# Editing a nanobody against a DUF3343 domain-containing protein

The target is a DUF3343 domain-containing protein from a Clostridiaceae bacterium.

Target sequence: MKTYLITFSQTSQAIRGEGLLLDRGLSVKVIPLPSQIGAGCGICFRIQASELEEAGHCLREAGIEDIGIYEKTPKGYKEIER

Starting nanobody and first template, numbered sequentially along the chain: QVQLVESGGGLVQTGDSLRLSCAASGRTFGILLMGWFRQAPGKERELVAAIIWDDGSTYYADFAKGRFTISRDNAKNMLYLRMSSLKPEDTAVYYCAAIVYYVDSSGDESETYWGQGTQVTVSS

Modelled complex:
């Protein structure tokens, strides 16, 4: 199963976002933002592909829309369209 | 692997200031962020403030803005919360929390650690 990263432009969005996703019962892991990803706050969420759509919907409903989504690849990370 | 010990709570009067401290010990390498939560009797635990350990960027809950200041001392592995203009509704047990990042044989992981809590009581 592929995994994805959700990145945030501001720390407040990341912290608020974690609480929202956990309240929905979504399994996220907080990890450092990989150096290959050059923009965003210093933390991001790792999430399984099966939960990505619901997580994105949850964040958008809460007004957290300026997020990045990246797929982990053998060579690093690939930003995907939302 | 990480132990958090809060201190500085107590009984104060409305309008007073109070400074909470949290000492982190153990395998503190890998702390990503730390924060303060509070829980009043019969209420759910709520975030008060948080700080990204590396760059010092902060977040405050709406009720804390303008009254509370989170800070850290990286050299001492200390987290602080200075609370001013205290109100009776700030009465709660205050908890220190840390999210710690690890790399192990199954990959990278993160874990949340909690302190025991320190009671803050604000009388009218």
């Amino acid at each position: 199963m592929k995994t994805y990263l959700i990145t945030f432009s501001q720390t407040s969005q990341a912290i608020r976002g974690e609480g929202l996703l956990l309240d929905r019962g979504l399994s996220v892991k907080v990890i450092p933002l990989p150096s290959q990803i050059g923009a965003g706050c210093g933390i991001c969420f790792r999430i399984q592909a099966s939960e990505l759509e619901e997580a994105g919907h949850c964040l958008r409903e809460a007004g957290i829309e300026d997020i990045g989504i990246y797929e982990k690849t053998p060579k690093g990370y690939k930003e995907i369209e939302r | 692997q990480v132990q958090l010990v809060e201190s500085g709570g107590g009984l104060v009067q409305t309008g007073d200031s109070l400074r909470l401290s949290c000492a982190a010990s153990g395998r503190t390498f890998g702390i990503l962020l730390m924060g303060w939560f509070r829980q009043a009797p019969g209420k759910e635990r709520e975030l008060v403030a948080a700080i990204i350990w590396d760059d010092g960027s902060t977040y405050y809950a709406d009720f804390a803005k303008g009254r509370f200041t989170i800070s850290r001392d990286n050299a001492k592995n200390m987290l602080y919360l200075r609370m001013s203009s205290l109100k009776p509704e700030d009465t709660a047990v205050y908890y220190c929390a840390a999210i710690v990042y690890y790399v192990d044989s199954s990959g990278d992981e993160s874990e949340t650690y909690w302190g025991q809590g320190t009671q803050v009581t604000v009388s009218s």

Every structure and outcome here is a computed prediction, and none comes from a measurement.

## 1. Y101T

Could Y101T weaken the predicted interaction with the target?

Result: Yes, it likely weakens it. In the template, Tyr101 of CDR3 rests against the target's Ile31 and Pro32. The mutant cannot be placed reliably, perhaps because threonine is too short to cover this nonpolar patch.

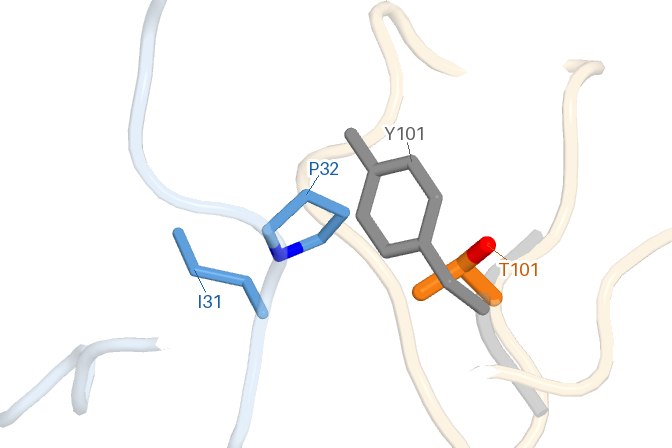
Y101T beside target Ile31 and Pro32, with the old side chain gray, the new one orange and target residues blue. Here and below, any dashes link polar atoms that lie close in one sampled model; only those that persist from model to model count as bonds in the text.

## 2. I52L

Is predicted binding worse or better with I52L?

Result: Neither; it is about unchanged, so the template stays. Leucine at this CDR2 position meets the target's Thr11 and Ile43, as isoleucine does, and binder Leu33 gains contact with target Ile15. The site appears to accept either branching pattern.

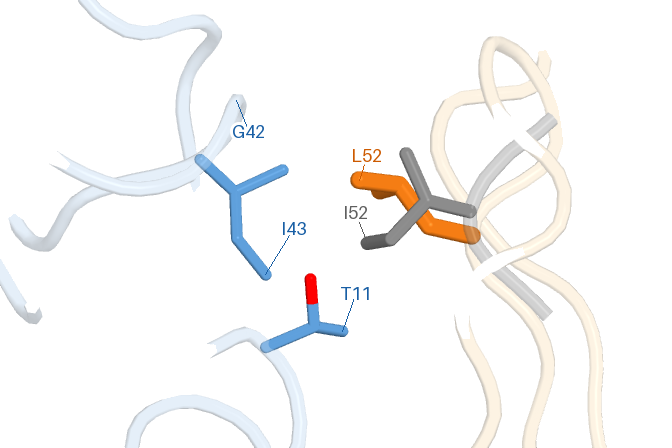
I52L with target Thr11, Gly42 and Ile43.

## 3. I52M

Does I52M sacrifice predicted binding strength?

Result: No, strength is roughly preserved, and Ile52 stays. Methionine keeps contact with target Thr11 but not Ile43, and the pose shifts. Binder Asp108 loses its backbone hydrogen bond to target Arg46, while binder Leu33, Tyr59 and Ser110 pick up target Ile15, Thr11 and Lys29, respectively. Gains and losses may cancel.

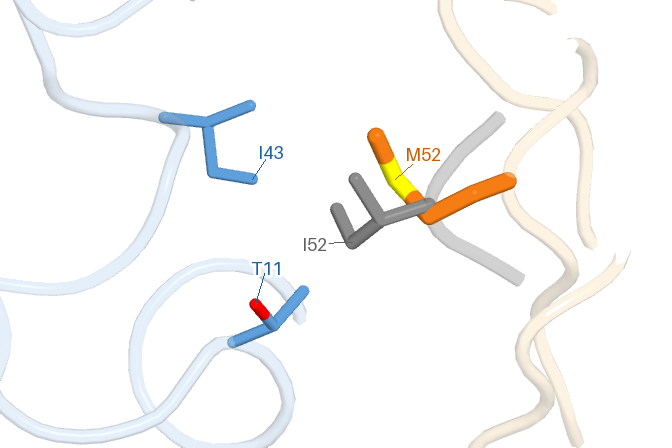
I52M near target Thr11 and Ile43.

## 4. D108I and S110L

Give a verdict on D108I with S110L: tighter, looser or the same predicted binding?

Result: Much looser, and both edits are dropped. In the template's CDR3, Asp108 forms a salt bridge and a backbone hydrogen bond with target Arg46, and Ser110 hydrogen-bonds to the backbone of target Val30. The mutant has no dependable pose. Neither new side chain can make polar bonds, a plausible cost that cannot be divided between them.

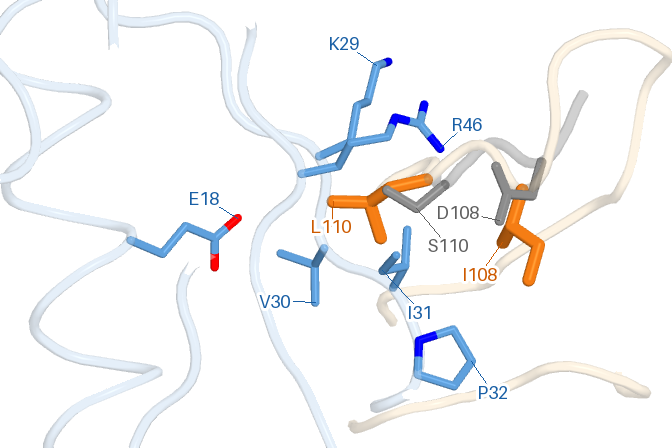
D108I and S110L laid onto the template's pose, with target Lys29, Val30, Ile31 and Arg46.

## 5. Y101L and D108P

Which direction does predicted binding move with Y101L and D108P?

Result: Downward, and the mutant's placement is uncertain. Leucine lacks the broad ring that Tyr101 lays against target Ile31 and Pro32. Proline has no charge to offer target Arg46, and it constrains the CDR3 backbone. Either change could be responsible.

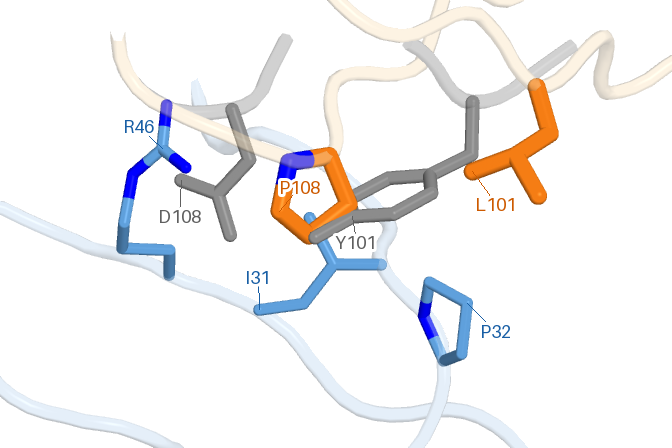
Y101L and D108P near target Ile31, Pro32 and Arg46.

## 6. I52V and Y101K

Is predicted binding tighter or looser after I52V and Y101K?

Result: Far looser, with no trustworthy pose. Valine shortens the side chain that meets target Thr11 and Ile43, while lysine puts a flexible, charged group where a ring covers target Ile31 and Pro32. The lysine seems the poorer chemical match, but neither edit is tested alone.

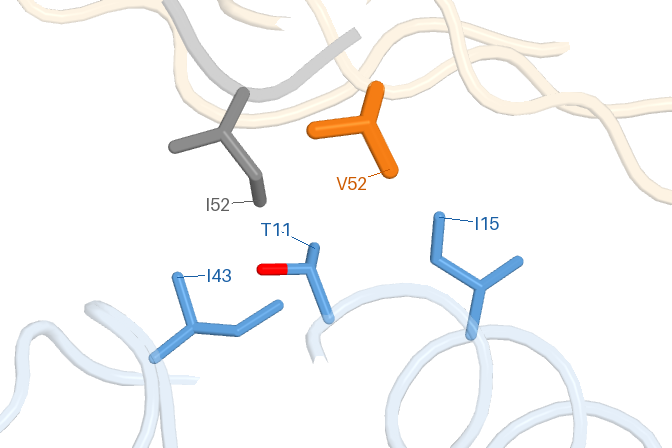
I52V among target Thr11, Ile15 and Ile43.

## 7. L33R and Y59R

Could L33R with Y59R weaken the modelled interaction?

Result: Yes, it likely weakens it greatly. Leu33 in CDR1 grazes target Ile15, Val30 and Ile43, and Tyr59 in CDR2 lies against target Ser12 and Ile15 on a helix. No convincing complex emerges for the mutant. Long, charged arginines are probably hard to accommodate on this largely nonpolar surface.

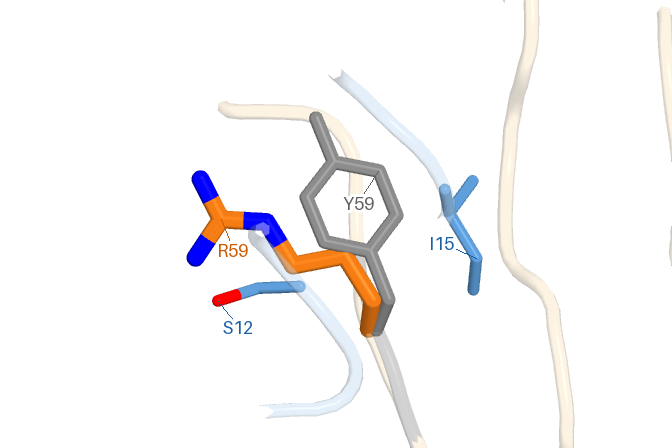
Y59R laid onto the template's pose, beside target Ser12 and Ile15.

## 8. Y101W and D108L

Is predicted binding worse or better with Y101W and D108L?

Result: Better, and this mutant becomes the template. Trp101 sits on target Pro32, giving up the tyrosine's contact with Ile31. Leu108 now meets that isoleucine and retains the backbone hydrogen bond to target Arg46, though the salt bridge is gone. Binder Leu32 also reaches target Ile43. Improved nonpolar packing may outweigh the lost charge pair, but neither edit can claim the gain alone.

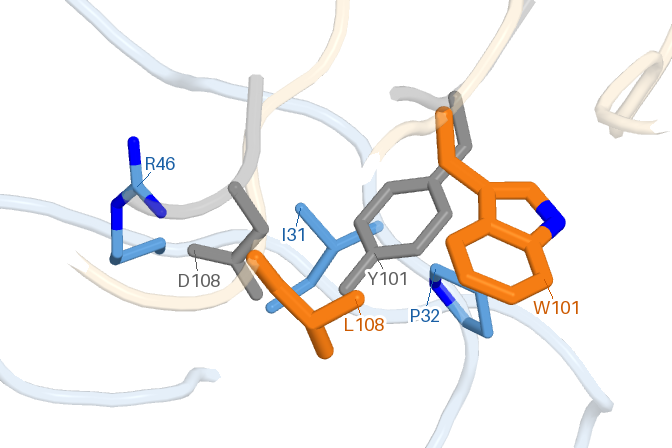
Y101W and D108L with target Ile31, Pro32 and Arg46.

## 9. L32F and Y59F

Do L32F and Y59F sacrifice predicted binding strength?

Result: Yes, a great deal of it, and the pose becomes unreliable. Leu32 in CDR1 nestles among target Val30, Ile31, Pro32 and Ile43, where a phenyl ring may be too bulky. Tyr59 lies along target Ser12, Ile15 and Arg16, whose polar groups may favor keeping its hydroxyl.

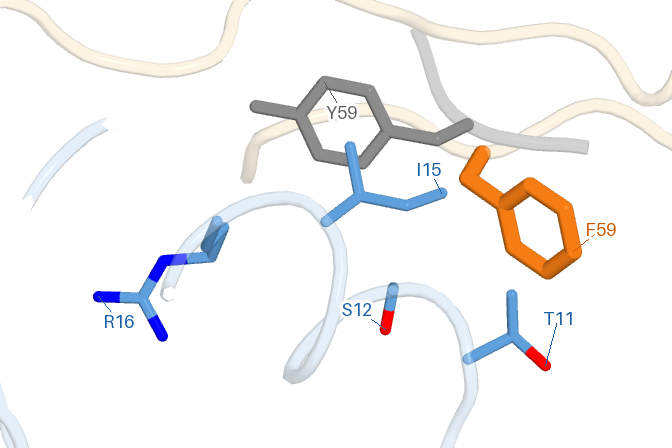
Y59F beside target Thr11, Ser12, Ile15 and Arg16.

## 10. L32F and W101F

What is the predicted verdict on L32F with W101F: tighter, looser or the same?

Result: Much looser, again without a credible pose. Phenylalanine offers target Pro32 a smaller ring than Trp101 does, and may crowd the site that Leu32 fills beside target Val30 and Ile43. L32F appears in both this mutant and the previous one, which makes it a suspect without isolating it.

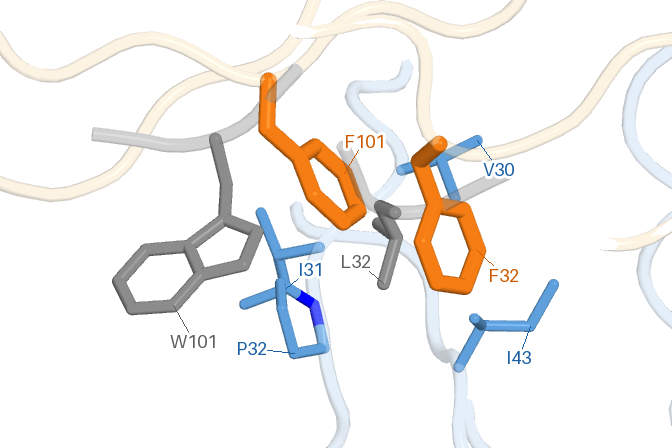
L32F and W101F around target Val30, Ile31, Pro32 and Ile43.

## 11. S57A and Y59H

Which way does predicted binding move with S57A and Y59H?

Result: Downward, so the template stands. Alanine lacks the hydroxyl available to Ser57 in CDR2 for its hydrogen bond with target Thr11. Histidine is smaller and more polar than Tyr59 and may cover target Ser12, Ile15 and Arg16 less well. The mutant's pose is too uncertain to check either idea.

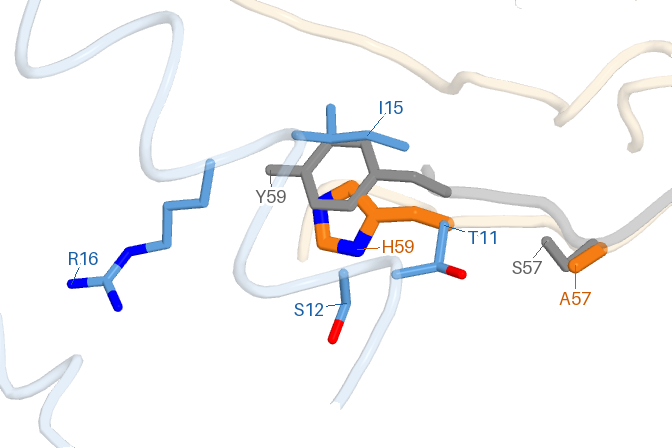
S57A and Y59H along target Thr11, Ser12, Ile15 and Arg16.

## 12. D55I

Tighter or looser predicted binding after D55I?

Result: Tighter, and the edit joins the template. Asp55 in CDR2 has no consistent target contact, whereas isoleucine brushes Cys41 in a target loop. Binder Ile52 now also meets Cys41, and Ser57 settles against target Thr11. Replacing a charge with a nonpolar group may let CDR2 fit more snugly, since the direct contact alone is slight.

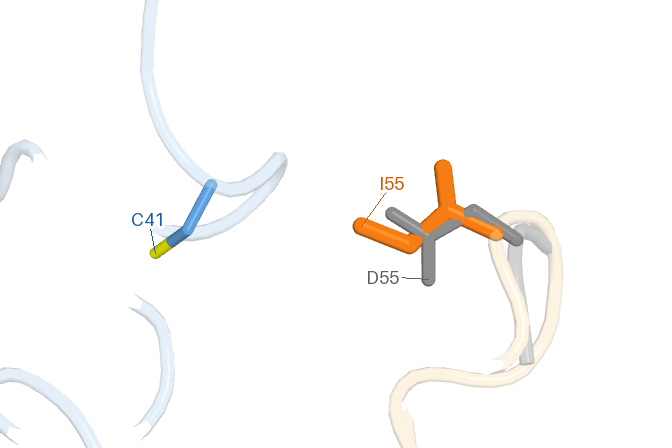
D55I next to target Cys41.

## 13. S110N

Could S110N weaken the predicted interaction?

Result: Yes, it likely weakens it severely, and Ser110 stays. The serine makes a backbone hydrogen bond with target Lys29 and also bonds to the backbone of target Val30. The mutant cannot be positioned with confidence. Asparagine is polar too, but its larger amide may not fit against this strand as the template's CDR3 is arranged.

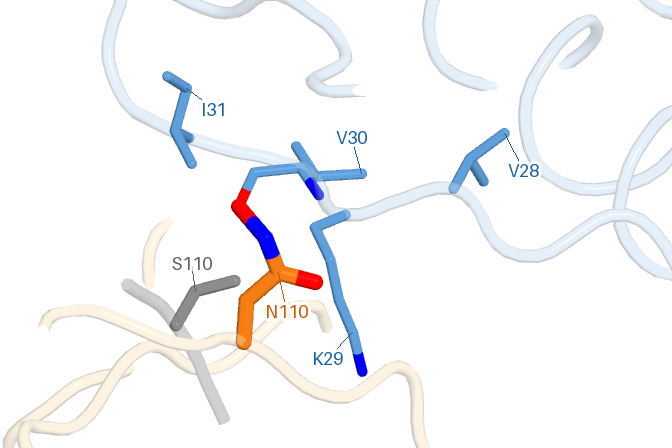
S110N beside target Val28, Lys29, Val30 and Ile31.

## 14. L32I

Is modelled binding worse or better with L32I?

Result: Worse, so Leu32 is kept. Isoleucine still contacts target Val30, Ile31 and Pro32, but misses Ile43. Branching closer to the backbone may cost it the reach that leucine uses in this template.

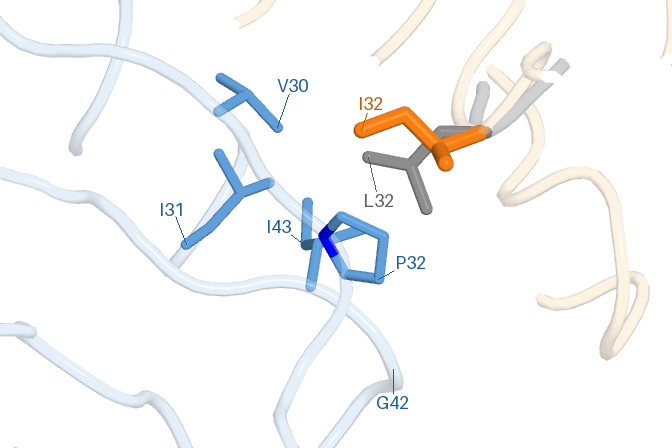
L32I among target Val30, Ile31, Pro32 and Ile43.

## 15. L108D and S110N

Do L108D and S110N sacrifice predicted binding strength?

Result: No, strength improves, and both edits enter the template. Leu108 contacts target Pro32 and makes a backbone hydrogen bond with Arg46; Asp108 instead lies against Ile31 and Arg46 and restores the salt bridge. Asn110 presses against target Lys29 and Val30, keeping the hydrogen bond to the Val30 backbone but not serine's bond with Lys29.

Elsewhere, binder Glu109 switches its salt bridge from target Arg46 to Lys29, and Trp101 gains target Ile31. Binder Leu32 loses target Ile43, and Ile99 eases away from target Val30. Because S110N alone is strongly unfavorable in this same template, asparagine seems to depend on its neighbor at 108, perhaps through the rearranged salt bridges.

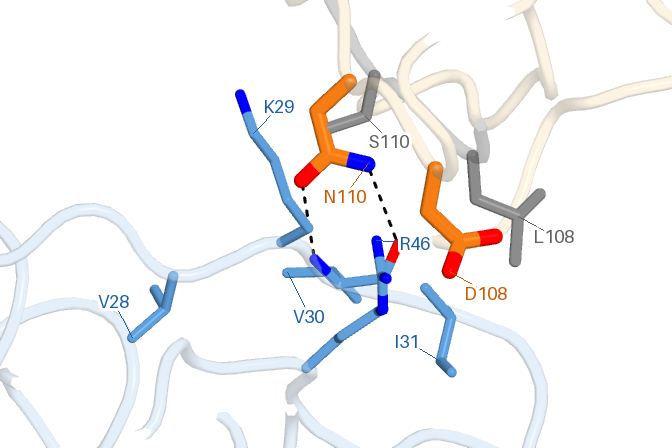
L108D and S110N with target Lys29, Val30, Ile31 and Arg46, the old binder laid onto the new pose.

## 16. D54S and I99L

Give a verdict on D54S with I99L: tighter, looser or the same predicted binding?

Result: Tighter, and both are carried forward. In CDR3, Ile99 only skims target Glu18 and Val30, whereas Leu99 sits firmly on Val30. Binder Leu33 also gains target Ile43. Position 54 in CDR2 has no lasting target contact as either aspartate or serine. Leucine's fit is the more visible explanation, though removing the charge may contribute.

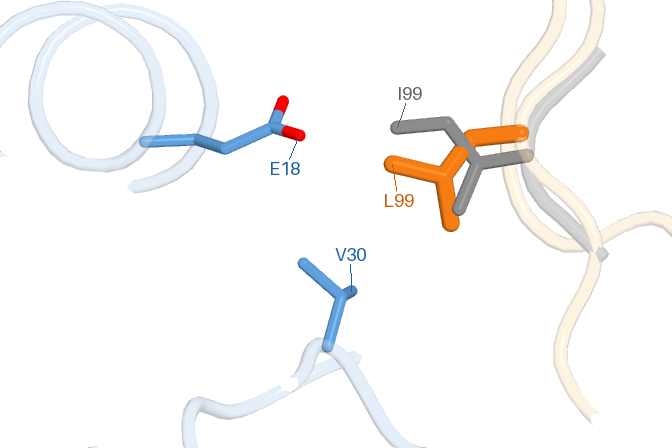
I99L near target Glu18 and Val30.

## 17. W101Y and N110S

Which direction does predicted binding move with W101Y and N110S?

Result: Sharply downward, so neither reversion is kept. Tyr101 still meets target Ile31 and Pro32. Ser110 still hydrogen-bonds to the target's Val30 backbone, but lacks asparagine's packing against Lys29 and Val30. Binder Asp108 no longer nestles against target Ile31 and Arg46, and Leu33 loses target Ile43. The smaller side chains together appear to leave a looser fit.

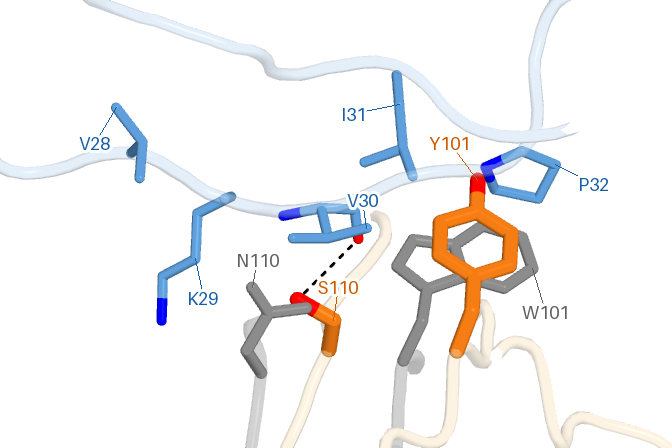
W101Y and N110S along target Lys29, Val30, Ile31 and Pro32.

## 18. L32I and E111S

Tighter or looser predicted binding after L32I and E111S?

Result: Neither, really, and the template stays. Ile32 matches leucine's contacts with target Val30, Ile31 and Pro32, although binder Leu33 loses target Ile43. Position 111 in CDR3 makes no regular target contact before or after. L32I may cost less than in mutant 14 because Leu32 no longer reaches Ile43 anyway, but compensation by E111S is also possible.

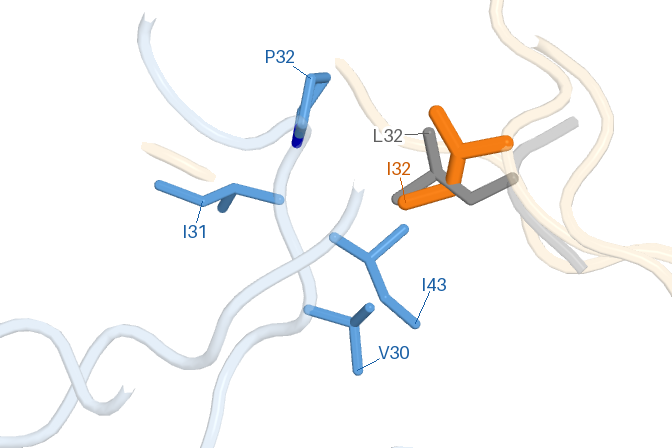
L32I with target Val30, Ile31, Pro32 and Ile43.

## The final design

The best design is mutant 16: QVQLVESGGGLVQTGDSLRLSCAASGRTFGILLMGWFRQAPGKERELVAAIIWSIGSTYYADFAKGRFTISRDNAKNMLYLRMSSLKPEDTAVYYCAALVWYVDSSGDENETYWGQGTQVTVSS

It differs from the start by D54S, D55I, I99L, Y101W and S110N. It is predicted to bind far better, and its interface is modelled with confidence.

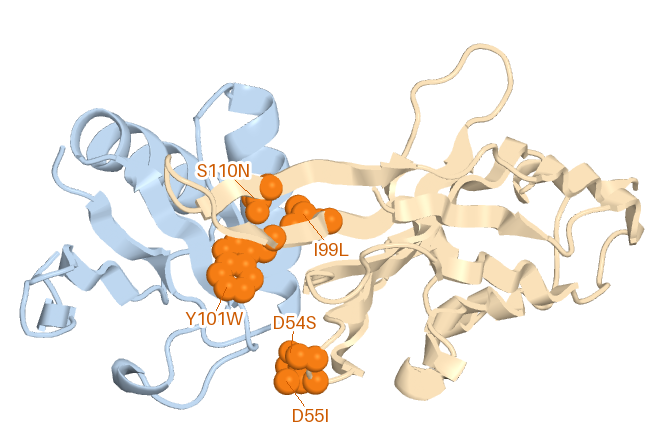
The whole final complex, with the target pale blue, the binder pale orange and side chains that differ from the start as orange spheres.

## What this target wants from a binder

The predictions favor nonpolar cover for the target's Val30, Ile31 and Pro32, supplied by binder Leu32, Leu99 and a large ring at 101, preferably tryptophan. Binder Leu33 bridges target Ile15 and Ile43.

In CDR2, they favor isoleucine at 55, against target Cys41, and a medium-sized nonpolar residue at 52, where isoleucine, leucine and methionine fare similarly. Ser57 supplies a hydrogen bond to target Thr11, and Tyr59 covers the helix at target Ser12, Ile15 and Arg16.

In CDR3, the favored polar set is Asp108 paired with target Arg46, Glu109 paired with target Lys29, and Asn110 bonded to the target's Val30 backbone. Leucine can also serve at 108, but alongside Ser110.

The predictions argue against threonine at 101 and against combining Asn110 with Leu108. With less certainty, since these edits only come in pairs, they also disfavor phenylalanine at 32, arginine at 33, replacing Tyr59, leucine or lysine at 101, and a nonpolar residue at 110.